Fitting a nanobody to the tail of a HicA toxin

A glycine marks the spot where the last helix of this protein gives way to a short, acidic tail. The protein is a bacterial HicA family toxin from a type II toxin-antitoxin system, and our nanobody is modelled against the stretch around that glycine. All structures and outcomes here are computed predictions, with nothing measured at the bench.

The target: MTRKAKLYAKARVNPRGLRFAEFVALVKAFGFAFDHQTGSHRIHKHATIGRIVNVQPASDGKAKAVQVRAFLAIIERYGLSLEDEG

The starting nanobody: QVQLQESGGGLVQAGGSLRLSCAASGRTDSIKVIGWFRQAPGKEREFVAAITWIVGKTKYVDSVKGRFTISRDNSKNTVYLEMNSLKPEDTAVYYCGAQREAGLMRRSVSGYDYWGQGTQVTVSS

Here is the predicted structure of the unmutated complex.
Amino acid sequence: MTRKAKLYAKARVNPRGLRFAEFVALVKAFGFAFDHQTGSHRIHKHATIGRIVNVQPASDGKAKAVQVRAFLAIIERYGLSLEDEG
Amino acid sequence: QVQLQESGGGLVQAGGSLRLSCAASGRTDSIKVIGWFRQAPGKEREFVAAITWIVGKTKYVDSVKGRFTISRDNSKNTVYLEMNSLKPEDTAVYYCGAQREAGLMRRSVSGYDYWGQGTQVTVSS
Repeated sequence: MTRKAKLYAKARVNPRGLRFAEFVALVKAFGFAFDHQTGSHRIHKHATIGRIVNVQPASDGKAKAVQVRAFLAIIERYGLSLEDEG
Repeated sequence: QVQLQESGGGLVQAGGSLRLSCAASGRTDSIKVIGWFRQAPGKEREFVAAITWIVGKTKYVDSVKGRFTISRDNSKNTVYLEMNSLKPEDTAVYYCGAQREAGLMRRSVSGYDYWGQGTQVTVSS
């Protein structure tokens, strides 16, 4: 299992346990690219499906669990897969 | 329920080409990935190529890169495997499988939930 696949598994098992940098890396691994930032809101966009993911740090240096769960729902709905797996 | 039907197999000489089709019916909205696998006599079923249903992201086993192309026709709920520069070692029964789980394009048989009955490809030397 690759590093990115392990990170995806971590996010699914424990969204609350994902560090902010890990979440950013995972979002990019699924084909989202940084688009712009407004305040603490870091907006990432997927060119093919046209969806965005908002990424903000929580006060403890972790990703916001609600944003991790919303991201996972987009993966499921649009059938996204890891970009670097082949 | 999802039903998959392979077609397009046959006998071809080395260096030749074939195009396989995998037609999907039933609950096709549940499909995330279509994969092609093959099984030679006495061997286990092995990964060949896969494509994501909505986005069209592809993955290939190294031994077929540059020779095989997987594609999808949205209007026909059909996935194709174009096989060029065929070699005798490509001889196998080819199966298409459907994966319902998002997130990873599985290379293992256990990652696929539905299967067709297979189509024979024989490459003569």

Residues are numbered sequentially along each chain, without an antibody numbering scheme. At the outset, the binder's CDR3 loop lies along target residues I75 to L82, and its G103 makes backbone hydrogen bonds to target L80 and L82. CDR1 touches target E76 and G79, while CDR2 reaches target T48, Y78 and the tail. Each variant makes one substitution in the baseline, the best design so far, and is compared with it.

1. A102P, in CDR3, leaves predicted affinity about the same. The binder's alanine rests against target I75, E76 and G79 at the end of the helix, and proline touches the same residues. Its compact ring seems to fit without adding anything useful, so the baseline keeps alanine.

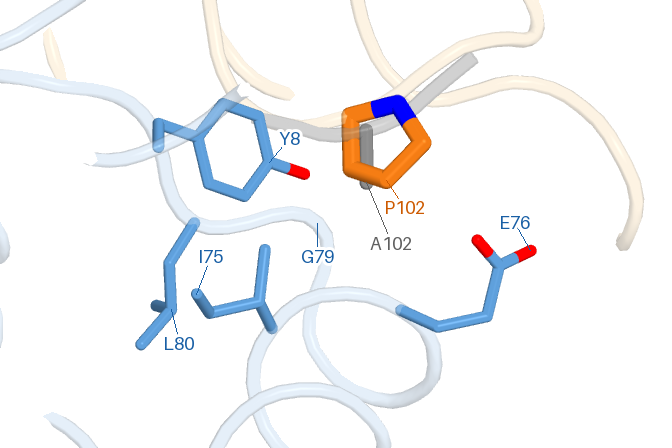
Binder substitution A102P near target I75, E76 and G79, with the old side chain in gray, the new one in orange and target residues in blue. Only one of the repeated predictions is pictured each time, with dashes for its possible hydrogen bonds; the discussion ignores those that don't recur across predictions.

2. L104I, also in CDR3, is predicted to boost binding. Leucine lies against target L82, and isoleucine keeps that contact while also reaching target Y8. The extra nonpolar contact may help, and so may the shape: isoleucine branches at its beta carbon, which favors an extended backbone suited to lying alongside another chain. This variant becomes the baseline.

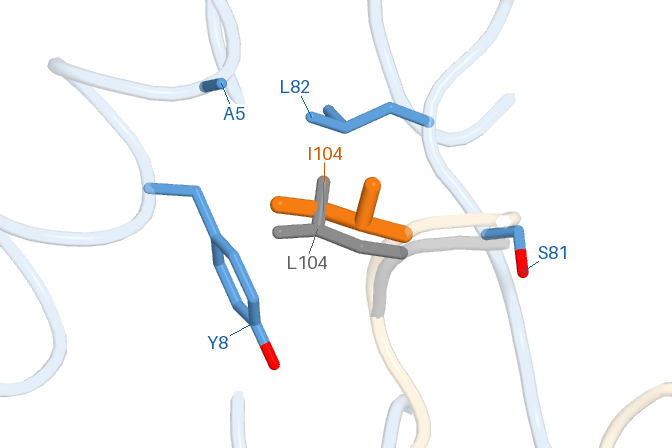
Binder substitution L104I beside target Y8, S81 and L82.

3. With K32T in CDR1, predicted affinity is much lower. The binder's lysine leans on target G79, whereas the threonine variant yields no reliable model of the complex. Threonine may be too short to reach, and it removes a positive charge near acidic target E76, but neither explanation can be checked without a pose. Lysine stays.

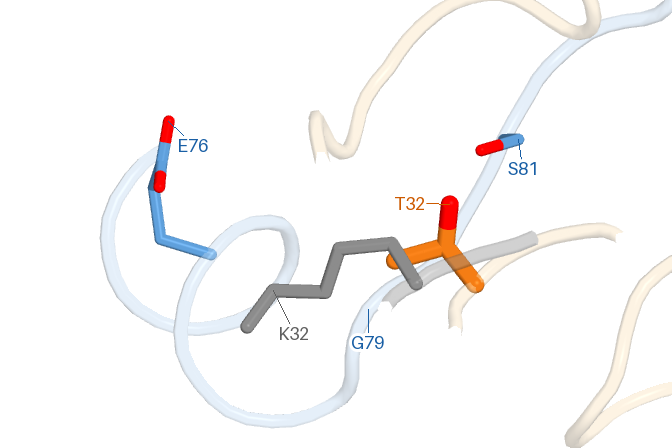
Binder substitution K32T with target E76, G79 and S81.

4. G103F is predicted to diminish binding sharply. This CDR3 glycine hydrogen-bonds through its backbone to the backbone of target L80 and L82, and with phenylalanine the complex cannot be modelled with confidence. Such bonds need the chains close together, which probably leaves no room for an aromatic ring. The baseline keeps glycine.

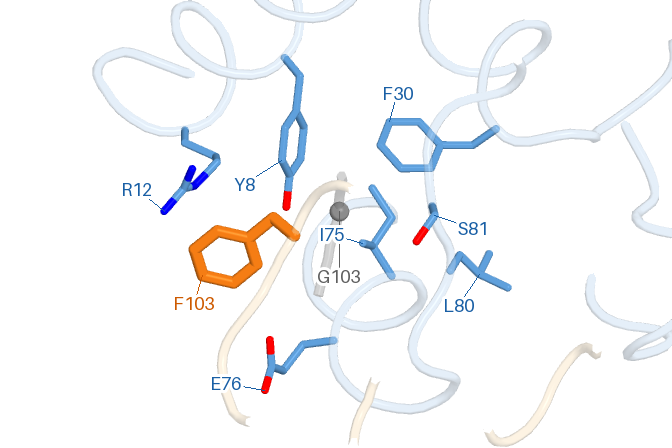
Binder substitution G103F, laid onto the earlier design's pose, among target Y8, F30, I75 and L80.

5. G103D also gives a much lower predicted affinity. The same backbone pairing with target L80 and L82 is at stake, and again no dependable pose emerges. Aspartate is smaller than phenylalanine and chemically very different, so the common problem may be having a side chain at all, or losing the backbone angles that glycine allows. Glycine is retained.

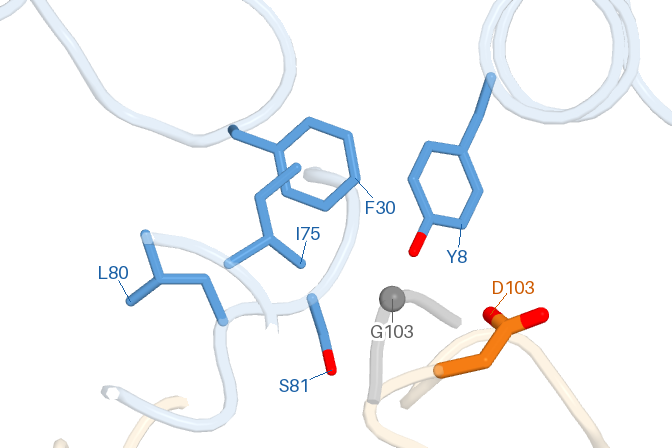
Binder substitution G103D, laid onto the earlier design's pose, near target F30, I75 and L80.

6. Predicted affinity hardly moves with I104V. The binder's isoleucine contacts target Y8 and L82, while the shorter valine only grazes target S81 and L82. Since losing Y8 costs so little, the beta branching shared by these side chains may matter more than their reach. Isoleucine remains in the baseline.

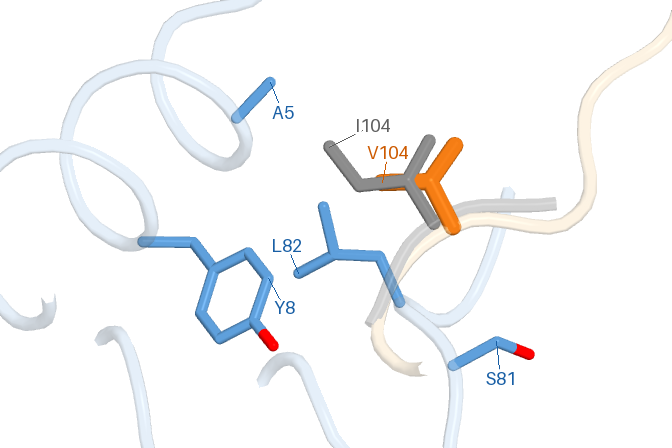
Binder substitution I104V with target Y8, S81 and L82.

7. T52H, in CDR2, is predicted to diminish binding greatly. The binder's threonine only brushes target G79 and S81, yet histidine leaves the complex without a trustworthy pose. So faint a contact explains little, though the larger ring might crowd the target or neighboring binder loops. The substitution is dropped.

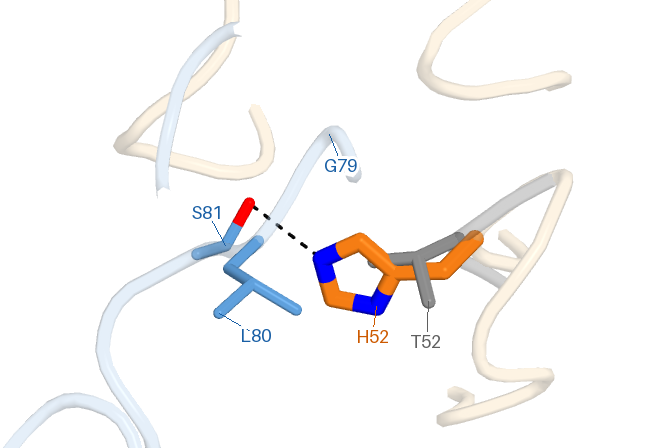
Binder substitution T52H next to target G79, L80 and S81.

8. With M105H in CDR3, predicted affinity is higher. Methionine makes only glancing contact with target S81. Histidine hydrogen-bonds to target T2 and D84 and to the backbone of L82, and it also sits against L82. A ring that can both donate and accept hydrogen bonds plausibly suits this polar spot, where the two ends of the target chain meet.

The wider interface shifts too. Binder V55 gains contact with target I49 and Y78, and binder K59 forms a salt bridge with target E83. Meanwhile, binder K32 leaves target G79, binder A102 leaves target E76, and binder G103 loses its backbone bond to target L82. This variant is the new baseline.

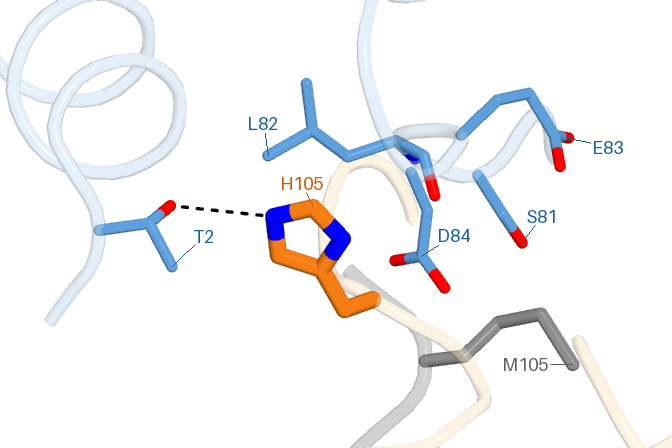
Binder substitution M105H among target T2, L82 and D84.

9. A102G makes predicted affinity much lower. The binder's alanine now nestles against target I75 and G79, and the glycine variant has no convincing pose. Removing the methyl group gives up that packing and puts two glycines in a row, which may leave CDR3 too flexible. That would fit the tolerance for rigid proline here. Alanine stays.

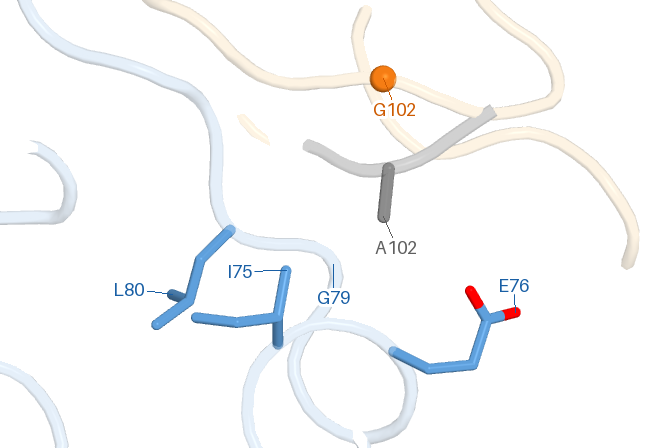
Binder substitution A102G, laid onto the earlier design's pose, near target I75 and G79.

10. V33I, in CDR1, is predicted to diminish binding substantially. Valine and isoleucine both just skim target S81, so the local contact does not explain it. Elsewhere, binder R106 gains a hydrogen bond to target S81, but binder K59 loses its salt bridge to target E83, and the baseline's backbone bond between binder I104 and target L82 disappears. The added bulk may nudge the loops out of alignment. Valine is kept.

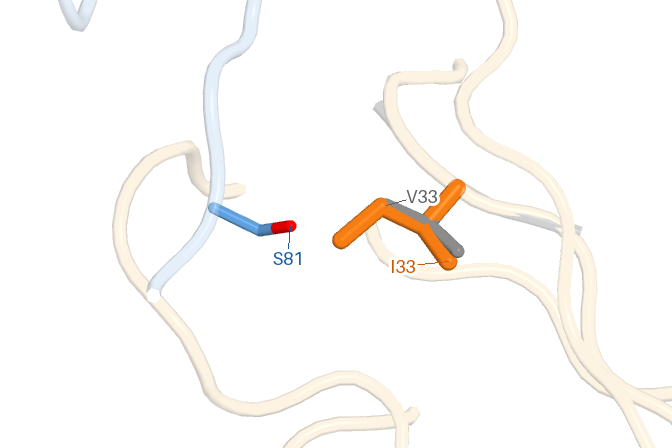
Binder substitution V33I beside target S81.

11. For H105Y, predicted affinity is far lower. The binder's histidine hydrogen-bonds to target T2, D84 and the L82 backbone, while tyrosine produces no credible complex. Tyrosine is also aromatic and polar, but it is longer and carries its hydroxyl at the far tip, so it probably cannot meet the same partners. Histidine stays in place.

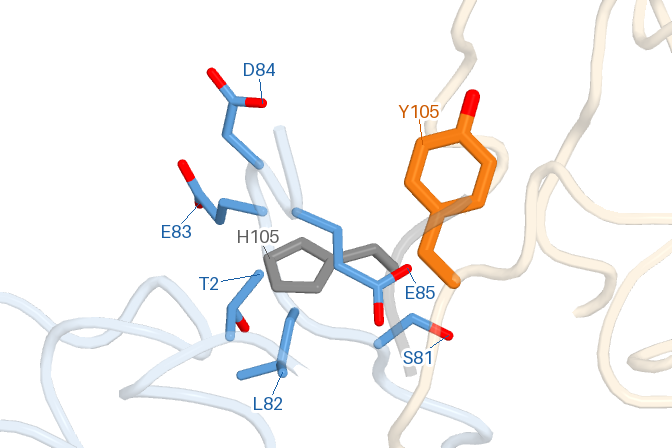
Binder substitution H105Y with target T2, L82 and D84.

12. I104V, tried again now that the binder carries H105, leaves predicted affinity essentially unchanged. Both isoleucine and valine make a backbone hydrogen bond to target L82. That bond needs no particular side-chain length, which fits the idea that this position mainly holds the main chain in shape. The baseline keeps isoleucine.

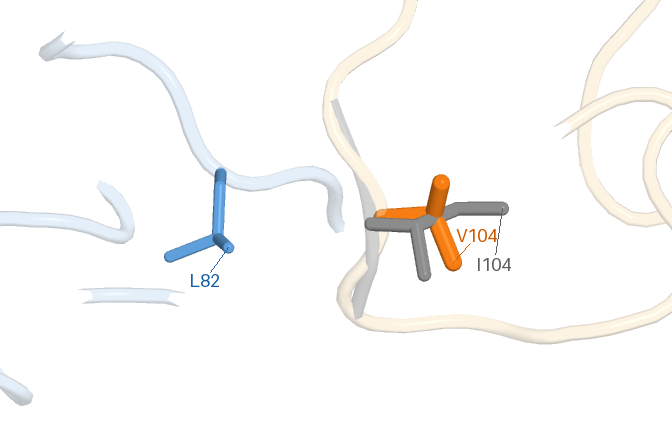
Binder substitution I104V next to target L82.

13. K57I, in CDR2, is predicted to boost binding. Lysine forms a salt bridge with target E83, whereas isoleucine settles against target T48. An exposed salt bridge often contributes little because water competes for both charges, and binder K59 already pairs with E83. Trading a possibly redundant charge for nonpolar packing may explain the gain. Isoleucine is carried into the baseline.

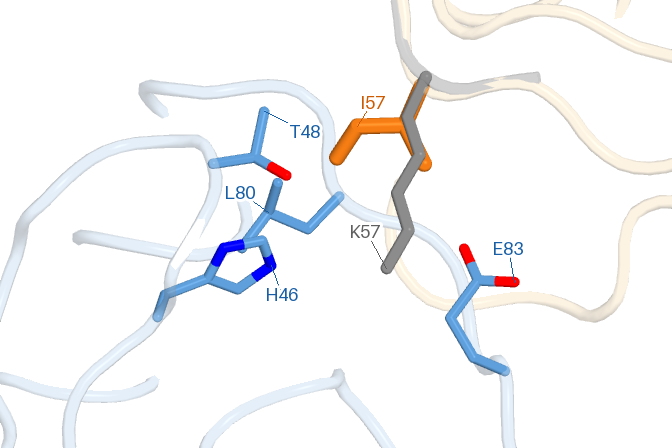
Binder substitution K57I with target H46, T48 and E83.

14. A102F is predicted to diminish binding by a wide margin. Phenylalanine keeps alanine's contacts with target I75 and G79 and adds target Y8 and E76. However, the backbone bonds from binder G103 to target L80 and from binder I104 to target L82 are lost. The tail's pairings change as well: binder K59 switches from target E85 to D84, which binder R107 also engages. The big ring seems to pry the backbones apart, at a cost the new contacts cannot repay. Alanine remains.

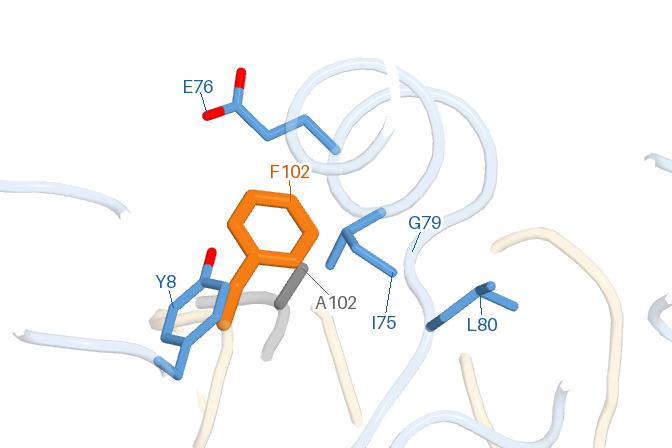
Binder substitution A102F against target Y8, I75, E76 and G79.

15. I54V, in CDR2, makes no real difference to predicted affinity. Either side chain rests on target Y78, so isoleucine's extra carbon appears dispensable. With no gain from the change, the baseline holds on to isoleucine.

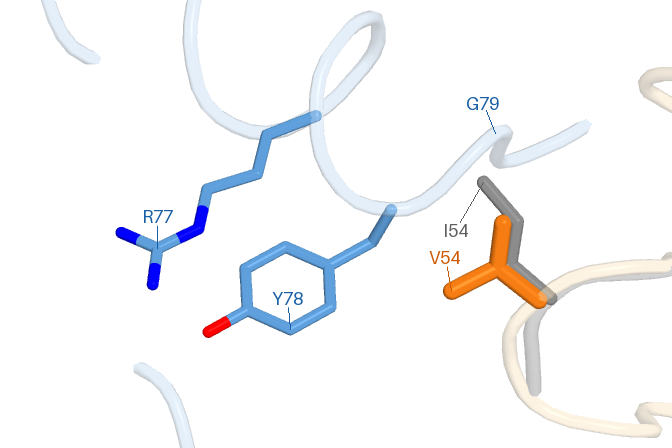
Binder substitution I54V beside target R77, Y78 and G79.

16. Predicted affinity is much lower with K59H in CDR2. The binder's lysine forms salt bridges with target E83 and E85, but histidine, shorter and mostly uncharged at neutral pH, scarcely reaches E83. Binder R107 also loses its salt bridge to E85, although binder R106 gains hydrogen bonds to target S81 and contact with E83. The acidic tail appears to need a long, positive side chain here, and lysine is retained.

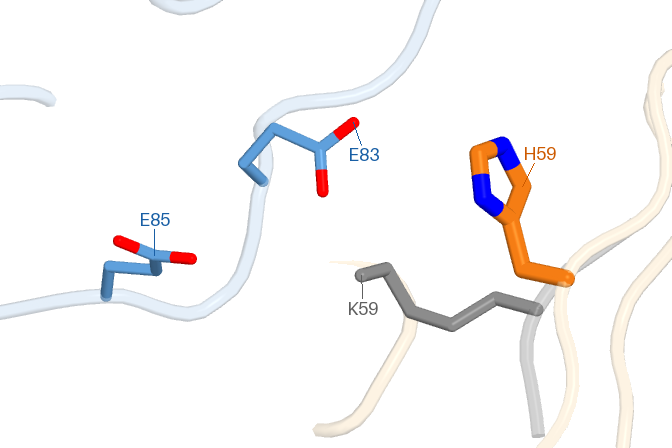
Binder substitution K59H facing target E83 and E85.

17. H105I is predicted to diminish binding markedly. In this baseline, the binder's histidine hydrogen-bonds to target T2 and lies against T2 and L82. Isoleucine has no polar side-chain atoms and, like the original methionine, merely brushes target S81. Binder V55 and I57 also leave their contacts on target T48, I49 and Y78, while binder K32, I57 and A102 pick up target G79, E83 and E76, respectively. This suggests that histidine helps set how the whole nanobody sits, and it stays.

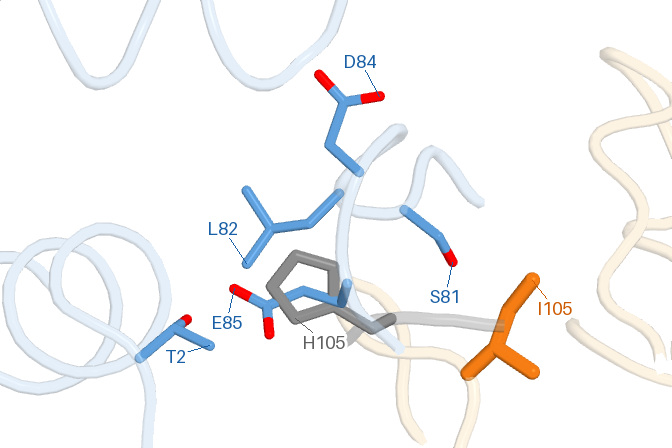
Binder substitution H105I with target T2, S81 and L82.

The best design overall is variant 13, which combines L104I, M105H and K57I. Its interface is modelled with confidence, and its predicted affinity is much higher than that of the starting nanobody.

The final nanobody: QVQLQESGGGLVQAGGSLRLSCAASGRTDSIKVIGWFRQAPGKEREFVAAITWIVGITKYVDSVKGRFTISRDNSKNTVYLEMNSLKPEDTAVYYCGAQREAGIHRRSVSGYDYWGQGTQVTVSS

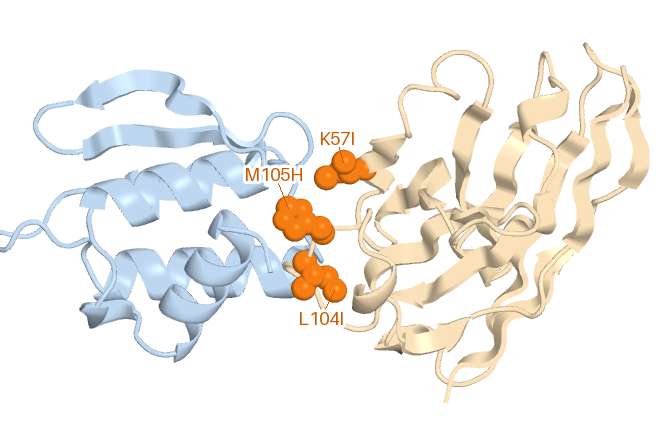
The whole final complex, with the target in pale blue, the binder in pale orange and side chains that differ from the start as orange spheres.

What does this target want from a binder? The predictions favor a CDR3 that pairs closely with the backbone of target L80 and L82. That means a compact side chain at binder position 102 (alanine or proline), glycine at 103 and a beta-branched residue at 104 (isoleucine or valine). Histidine at binder position 105 ties in target T2 and L82 better than methionine, tyrosine or isoleucine.

Around that core, the models favor nonpolar side chains at binder positions 54, 55 and 57, covering target Y78, I49 and T48. They also favor positive charge facing the acidic residues. In the final complex, binder K32 pairs with target E76, and binder K59, R106 and R107 engage target E83 and E85, though the arginines are never varied.

The predictions argue against extra bulk at binder positions 33 and 52, either glycine or a large aromatic ring at 102, a side chain at 103, and shorter, uncharged replacements for K32 or K59. Above all, they favor keeping the backbones paired, even when a larger side chain would touch more of the target.